# Residue replacements in a minibinder against a DUF1476 domain-containing protein

The target was a DUF1476 domain-containing protein.

Target sequence: MAGRAIDGRCPDVSGACGAVLSEMTTFDDREKAFEAKFVLDQEQEFKAIARRNRMLGLWAAEKMGLSSESADQYAAAVVRADFEQPGDEDVFRKVAGDFKASGLSVSEGEIRSKIDELASIAREGIRAGE

Starting minibinder sequence: QVLTIEDLRAILRYYMYKYIEILIDLEENGGSPEEYKEAEEIYEEAKEKFLEFYRIAKEEEKNQ

Here is the predicted structure of the unmutated complex.
């Protein structure tokens, strides 16, 4: 009751003054939040790429007529192929080379189109929060 | 000596790929819940070291 409109001061530090202090005192927390977001964004990207490469490997294994056990092993090899160099070229070359070695005539365009298709599917699955 | 965004991304990619490789091995070999937890702890420790590198890079950027 006393001191409301008369004083003009902010006597309660949990109100507007608390909000201002929270902004100022969270500078280190904001930097930590940026760090966490940077890591999270990169992890989500890497998961999507790995998921895409696994699906690509399973697709390629089916075309080559591999058993389910061999298909799982091949898909893992496709995921590992991306570990050596950034970008999609190592994965593309592995699949294209393995098709050629198996006597399959799958065009570069079909392989690249499948990579793009599976990239979209993998990103959607990651966004859905698995 | 100055770490770029690309350098930081490459470091994190390395640790994430090692983690994914372990997970693939566990899935193929029927890994136990304890083995999965150990793999996660190793990756979390690597993330902490990554953050140390990130903070060093930020400090060097300030001192330019």
């Amino acid at each position: 009751m006393a001191g409301r409109a008369i004083d003009g001061r902010c006597p309660d530090v949990s109100g507007a003054c608390g909000a201002v202090l929270s902004e100022m005192t969270t500078f280190d927390d904001r930097e930590k939040a940026f760090e966490a977001k940077f890591v999270l964004d990169q992890e989500q990207e890497f998961k999507a790429i790995a998921r895409r490469n696994r699906m690509l490997g399973l697709w390629a294994a089916e075309k080559m007529g591999l058993s389910s056990e061999s298909a799982d092993q091949y898909a893992a090899a496709v995921v590992r192929a991306d570990f050596e160099q950034p970008g999609d070229e190592d994965v593309f070359r592995k699949v294209a080379g393995d098709f050629k070695a198996s006597g399959l005539s799958v065009s570069e365009g079909e392989i690249r189109s499948k990579i793009d298709e599976l990239a979209s599917i993998a990103r959607e699955g990651i966004r859905a929060g698995e | 000596q100055v770490l770029t965004i690309e350098d930081l991304r490459a470091i994190l990619r390395y640790y994430m790929y090692k983690y994914i490789e372990i997970l693939i091995d566990l899935e193929e070999n029927g890994g136990s819940p304890e083995e999965y937890k150990e793999a996660e702890e190793i990756y979390e420790e690597a993330k902490e070291k990554f953050l140390e590198f990130y903070r060093i890079a930020k400090e060097e950027e300030k001192n330019q």

All structures and outcomes described here came from computational prediction, and none was measured in an experiment.

## Candidate 1: Y19W

Binder Y19, on helix 1, made no consistent contact with the target and was replaced by the larger tryptophan. The candidate ranked worse than the starting design, which remained the incumbent. The model could not place it on the target with confidence, and the original contacts offered no explanation.

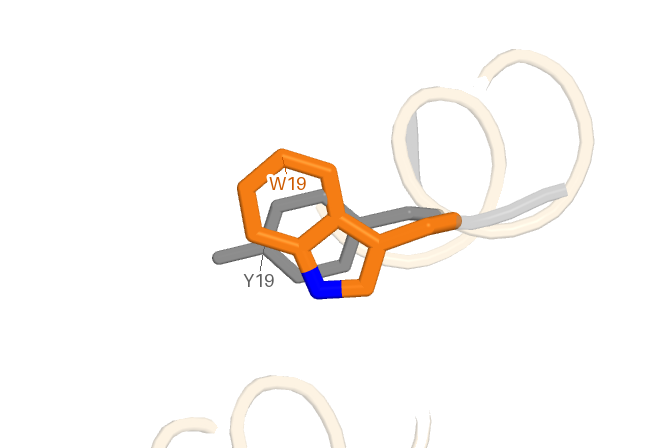
Y19W with the variant overlaid on the earlier pose, the old side chain in gray and the new one in orange; target residues, blue in the close-ups, are too distant to appear here. These views use one predicted model apiece and draw its polar contacts as dashes; some don't hold up in repeat predictions, and the text doesn't count them.

## Candidate 2: M16K and R55H

Binder M16, on helix 1, lay against target F46 and K47, while binder R55, on helix 2, formed a salt bridge with target E35. Replacing both was predicted to impair binding, and the pair was dropped. No reliable pose emerged. Lysine may have brought an unwelcome charge beside F46 and K47, and histidine, shorter and mostly neutral, is a poor substitute for arginine in a salt bridge.

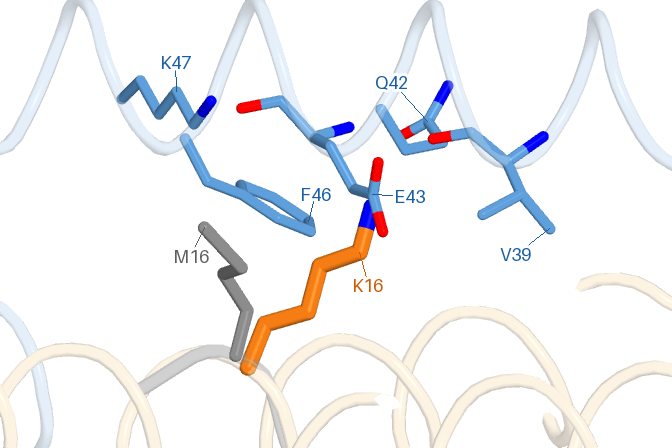
M16K, overlaid on the earlier pose, with target V39, Q42, E43, F46 and K47.

## Candidate 3: R13E and R55I

On helix 1, binder R13 rested against target F46 and P86. It became glutamate, and binder R55, the partner of target E35, became isoleucine. This candidate underperformed the incumbent in silico, and its placement was uncertain. Either replacement could have been responsible, since glutamate offers less surface to an aromatic ring and isoleucine cannot pair with an acid.

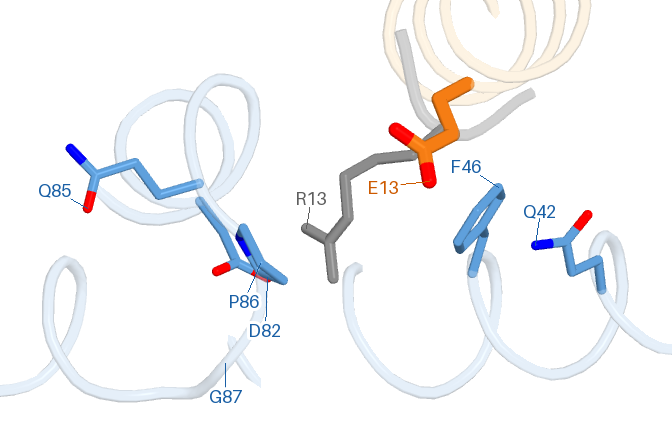
R13E with target Q42, F46, D82, Q85, P86 and G87.

## Candidate 4: R9N and F50V

Binder R9, on helix 1, contacted target Q42, and binder F50, on helix 2, lay against target F38 and V39. With asparagine and valine in their places, predicted binding was weaker, and the incumbent stood. The complex was not modelled with confidence. Both new residues are smaller and less suited to a helix, which may have mattered, but their effects were not separated.

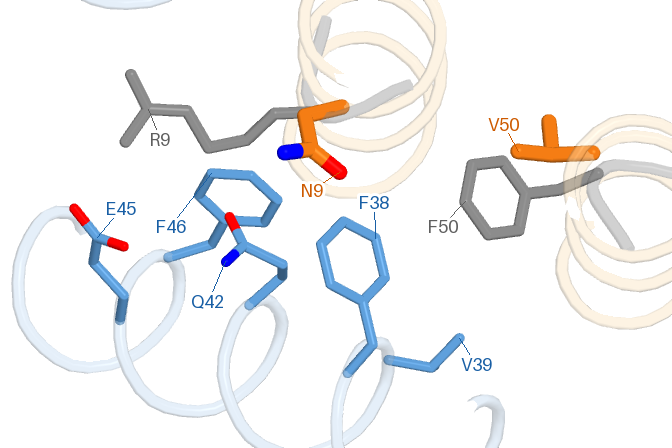
R9N and F50V, overlaid on the earlier pose, with target F38, V39, Q42, E45 and F46.

## Candidate 5: I5M and L12F

Both replacements lay on binder helix 1, where I5 only grazed target F38 and L12 sat against target V39 and Q42. Together they were predicted to be harmful and were not kept. No dependable pose was obtained. A rigid ring may have fitted poorly in the space leucine occupied, although the methionine could also have contributed.

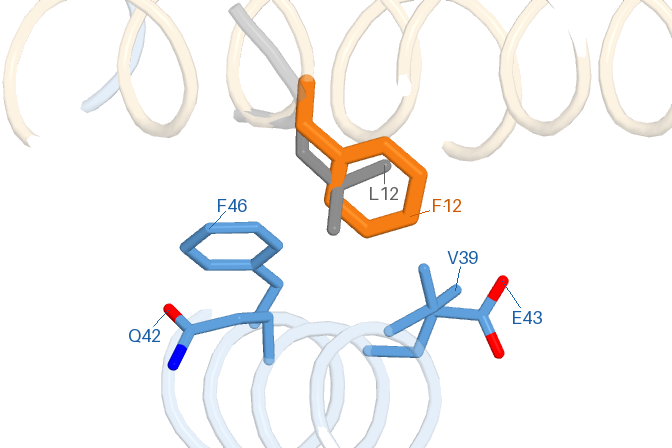
L12F, overlaid on the earlier pose, with target V39, Q42, E43 and F46.

## Candidate 6: Y17W and R55E

Binder Y17, on helix 1, hydrogen-bonded to target D82 and leaned on target F83. It was replaced by tryptophan, while binder R55, paired with target E35, became glutamate. The candidate ranked worse than the incumbent and had no trustworthy pose. Loss of the tyrosine hydroxyl and repulsion between E55 and target E35 were both plausible causes.

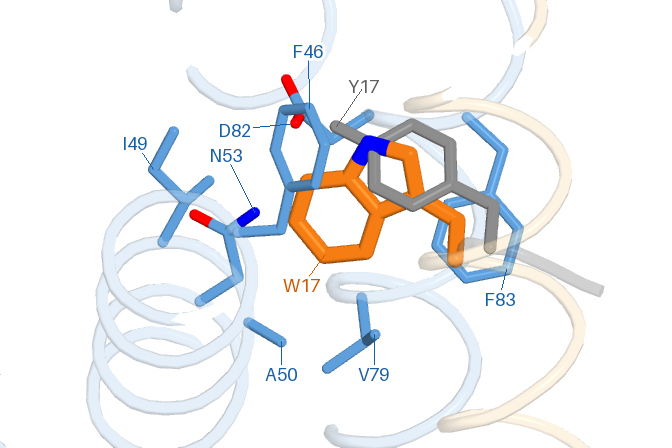
Y17W, overlaid on the earlier pose, with target F46, I49, A50, N53, V79, D82 and F83.

## Candidate 7: L12F and I42V

The replacement of binder L12, which touched target V39 and Q42, was combined with a shortening of binder I42, a helix 2 residue without regular target contact. Predicted binding was weaker, so the starting design remained the incumbent. The binder's position was again unresolved. Suspicion fell on L12F, shared with candidate 5, though it had not been tested alone.

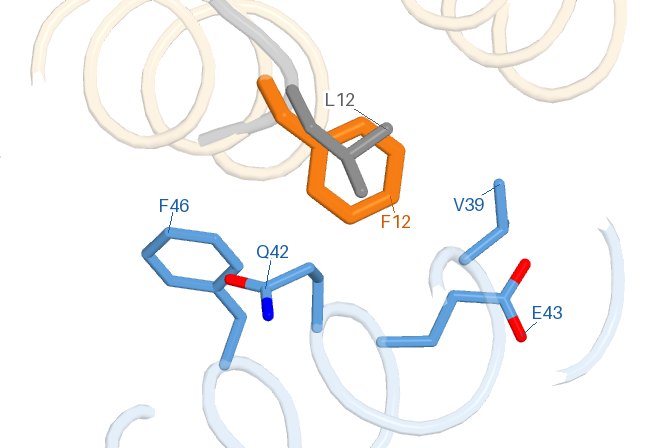
L12F with target V39, Q42, E43 and F46.

## Candidate 8: I24L and F50L

Binder I24, on helix 1, contacted target V79 and R80, and binder F50 contacted target F38 and V39. Both became leucine. The candidate outperformed the starting design in silico by a wide margin and became the incumbent.

L24 kept both contacts and also reached target A76, whereas L50 no longer touched the target consistently. Elsewhere in the binder, I5 settled against target F38 and L51 against target V39, Y54 lost target F34, and E44 came near the like-charged target E43. Leucine may have fitted the patch around A76 and V79 better than the β-branched isoleucine, or removing the ring at position 50 may have let the helices seat differently. Neither replacement could be credited alone.

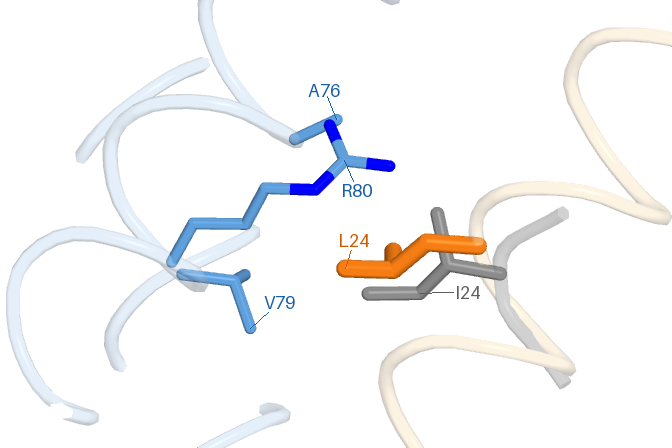
I24L with target A76, V79 and R80.

## Candidate 9: Y19W and I20A

Binder Y19, which lacked a stable target contact, became tryptophan, and its neighbor I20, which lay against target F83, became alanine. The pair was predicted to impair binding severely and was discarded. The model found no convincing pose. Alanine probably left a gap beside F83, but Y19W had already ranked worse by itself and could account for the decline.

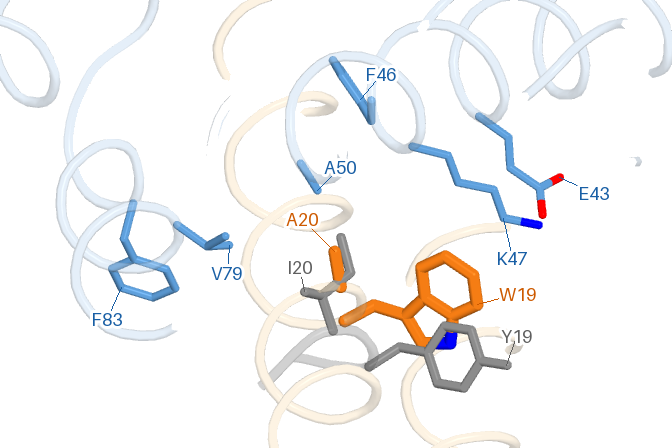
I20A and Y19W with target E43, F46, K47, A50, V79 and F83.

## Candidate 10: R13W

Binder R13, in contact with target F46 and P86, was replaced by tryptophan. This single replacement was predicted to improve binding and was carried into a new incumbent.

W13 lay against target E45, F46 and I49 and hydrogen-bonded to target Q42. Binder M16 gained target Q42 and lost target K47, while target F46 gained binder I20 and lost binder L12. The indole probably suited this site because it combines a broad nonpolar face, able to cover F46 and I49, with an NH that can donate a hydrogen bond.

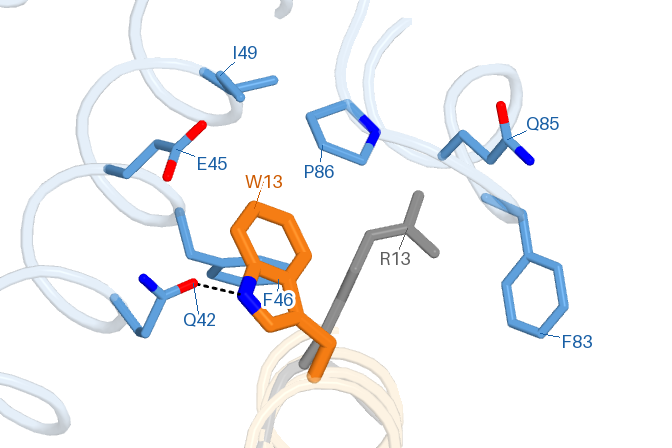
R13W with target Q42, E45, F46, I49, F83, Q85 and P86.

## Candidate 11: Y17R and E27R

In the incumbent, binder Y17 touched target F83, and binder E27, farther along helix 1, formed a salt bridge with target R54. Both became arginine. Predicted binding was stronger, and this candidate took over as the incumbent.

R17 contacted both target F46 and F83, as a long side chain with a flat guanidinium group can do beside aromatic rings. R27 lay against target D72 and formed a salt bridge with it, despite sitting near the positive target R54. In addition, binder R55 met target K32 and hydrogen-bonded to its backbone, and binder K62 paired with target E31. Added positive charge may have suited this acid-rich surface, but the share of each arginine was unknown.

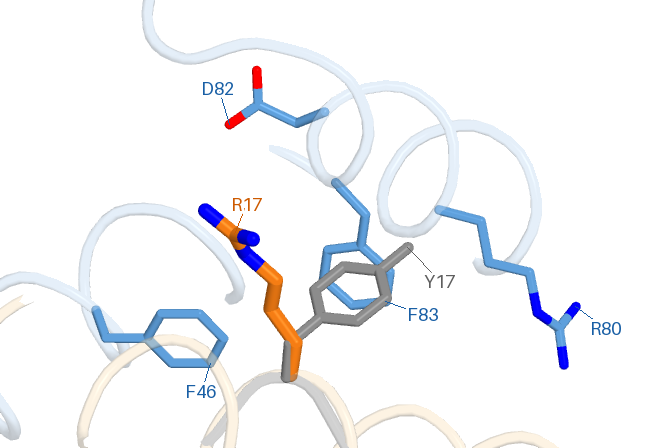
Y17R with target F46, R80, D82 and F83.

## Candidate 12: Y19W

Binder Y19, still without a persistent target contact, was replaced by tryptophan in the current incumbent. The candidate ranked far worse and was set aside. W19 did reach target K47, but binder M16 lost target Q42, and binder R55 lost both its packing and its backbone hydrogen bond with target K32. The bulkier ring may have shifted the binder, gaining one contact at the expense of others. This agreed in direction with candidate 1.

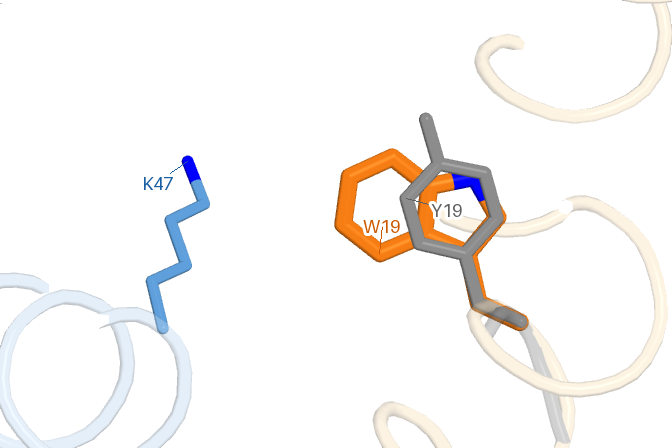
Y19W with target K47.

## Candidate 13: I5V and W13F

Binder I5 contacted target F38, and binder W13 covered target E45, F46 and I49 while hydrogen-bonding to target Q42. Each was exchanged for a smaller residue of similar type. The combination was predicted to be harmful, leaving the incumbent unchanged.

V5 still touched F38, but F13 contacted only Q42 and F46 and made no hydrogen bond. Binder L12 also lost target Q42, and binder R55 lost its hydrogen bond to the target K32 backbone. The smaller ring, which lacks an NH, was the likelier cause, although I5V could not be excluded.

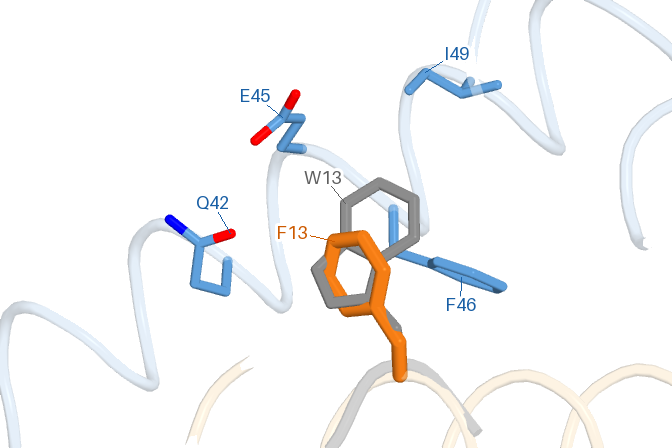
W13F with target Q42, E45, F46 and I49.

## Candidate 14: I20A and E44R

Binder I20 now touched both target F46 and F83, and binder E44, on helix 2, sat near the like-charged target E43. They became alanine and arginine, respectively. The candidate underperformed the incumbent badly in silico and could not be positioned reliably. Arginine might have been expected to relieve the repulsion, so the loss of nonpolar bulk between the two phenylalanines seemed the more probable cause. I20A was, however, never tested alone.

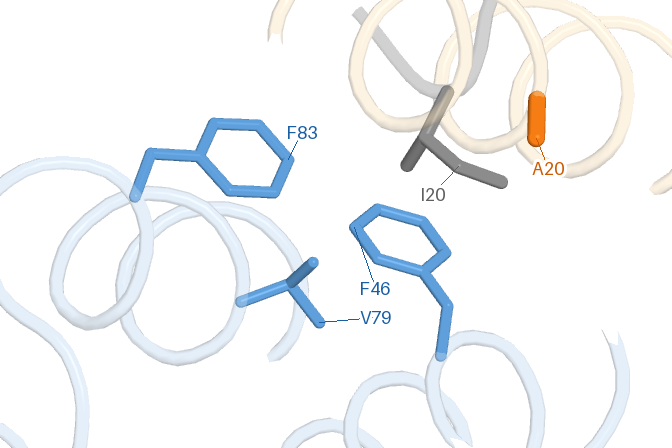
I20A, overlaid on the earlier pose, with target F46, V79 and F83.

## Candidate 15: L12F

Binder L12, against target V39 and Q42, was replaced by phenylalanine with no accompanying change. Predicted binding was much weaker, and the replacement was rejected.

F12 touched target Q42 and E43 but not V39. Binder L50 gained target F38, V39 and Q42, whereas binder R9 lost its packing with F38 and Q42 and its hydrogen bond to Q42. The ring appeared too large for the leucine site and probably rearranged its surroundings, a reading consistent with candidates 5 and 7.

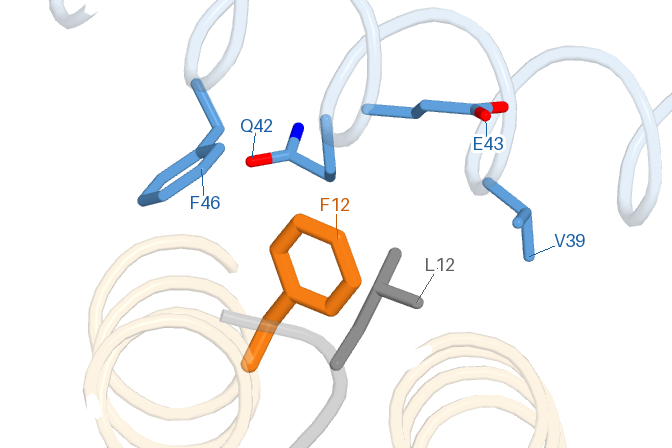
L12F with target V39, Q42, E43 and F46.

## Candidate 16: L8A and R17K

On helix 1, binder L8 contacted target F38, and binder R17 contacted target F46 and F83. Replacing them with alanine and lysine was predicted to impair binding greatly, and the incumbent was retained.

Both new residues kept those partners, and K17 added a hydrogen bond to the F83 backbone. On helix 2, binder R55 lost its contacts with target K32 and took over from binder Y54 in packing against target E35. These changes did not readily explain so large a decline. Alanine may have covered F38 too thinly, or lysine may have matched the aromatic rings less well than arginine.

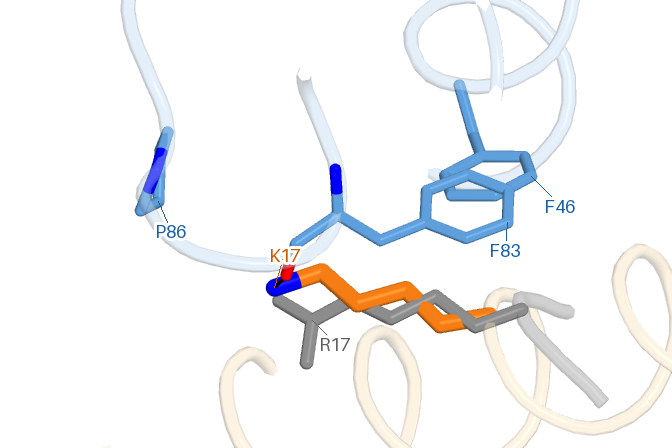
R17K with target F46, F83 and P86.

## Candidate 17: W13F and R27E

Binder W13, which engaged target Q42, E45, F46 and I49, became phenylalanine. Binder R27, paired with target D72 and close to target R54, reverted to glutamate. The candidate ranked worse than the incumbent and was not adopted.

As in candidate 13, F13 reached only Q42 and F46. E27 regained the salt bridge with target R54 but gave up D72, and binder L12 and M16 both lost target Q42. The recurring losses at position 13 suggested a preference for tryptophan, while the effect of the reversion remained unresolved.

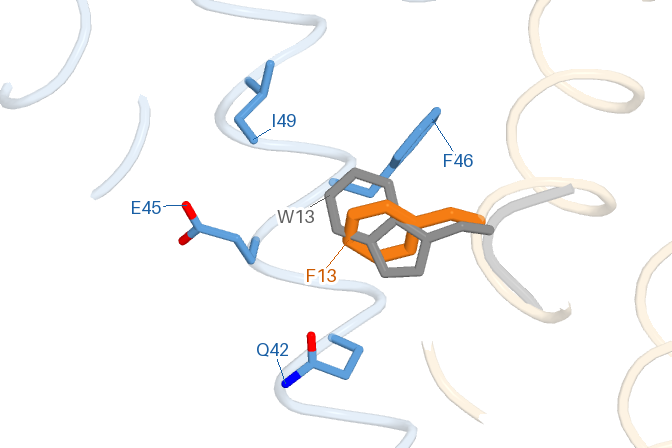
W13F with target Q42, E45, F46 and I49.

## Final design

Candidate 11 was the best design overall, carrying R13W, Y17R, I24L, E27R and F50L. It ranked far better than the starting design, and its interface was predicted with confidence.

Final sequence: QVLTIEDLRAILWYYMRKYIEILLDLRENGGSPEEYKEAEEIYEEAKEKLLEFYRIAKEEEKNQ

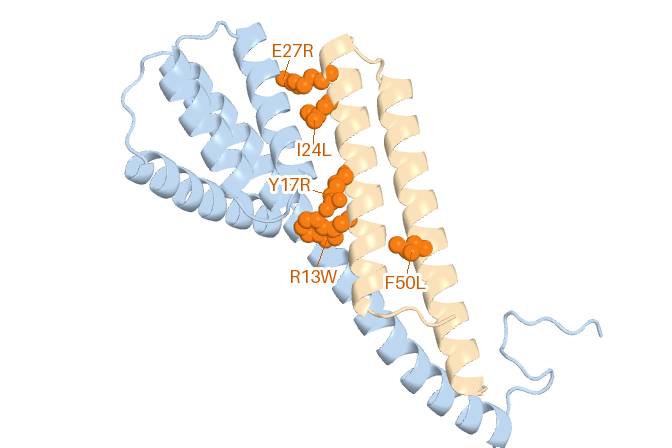
The final complex, with the target in pale blue, the binder in pale orange and the side chains that differ from the start as orange spheres.

## What the predictions favored on this target

Binder helix 1 carried most of the nonpolar interface, with I5 and L8 on target F38, L12 on target V39 and Q42, and M16 on target Q42, E43 and F46. The clearest single preference was for tryptophan at position 13, covering target F46 and I49 and hydrogen-bonding to target Q42. Paired replacements further supported arginine at 17 and isoleucine at 20 against target F46 and F83, and leucine at 24 against target A76, V79 and R80, together with leucine at 50.

Around this core, the favored design offered complementary charges. Binder R9, R27 and K47 paired with target E45, D72 and E43, respectively, and binder R55, K58 and K62 served the acidic patch of target E31 and E35. Binder D25 and E28 met target R80. Most of these pairs were not varied and none was tested in isolation.

The predictions argued most directly against phenylalanine at binder position 12 and tryptophan at 19, each harmful alone. With less certainty, because other replacements accompanied them, they also disfavored alanine at 8 or 20, phenylalanine or glutamate at 13, lysine at 16 or 17, tryptophan at 17, and loss of arginine at 55.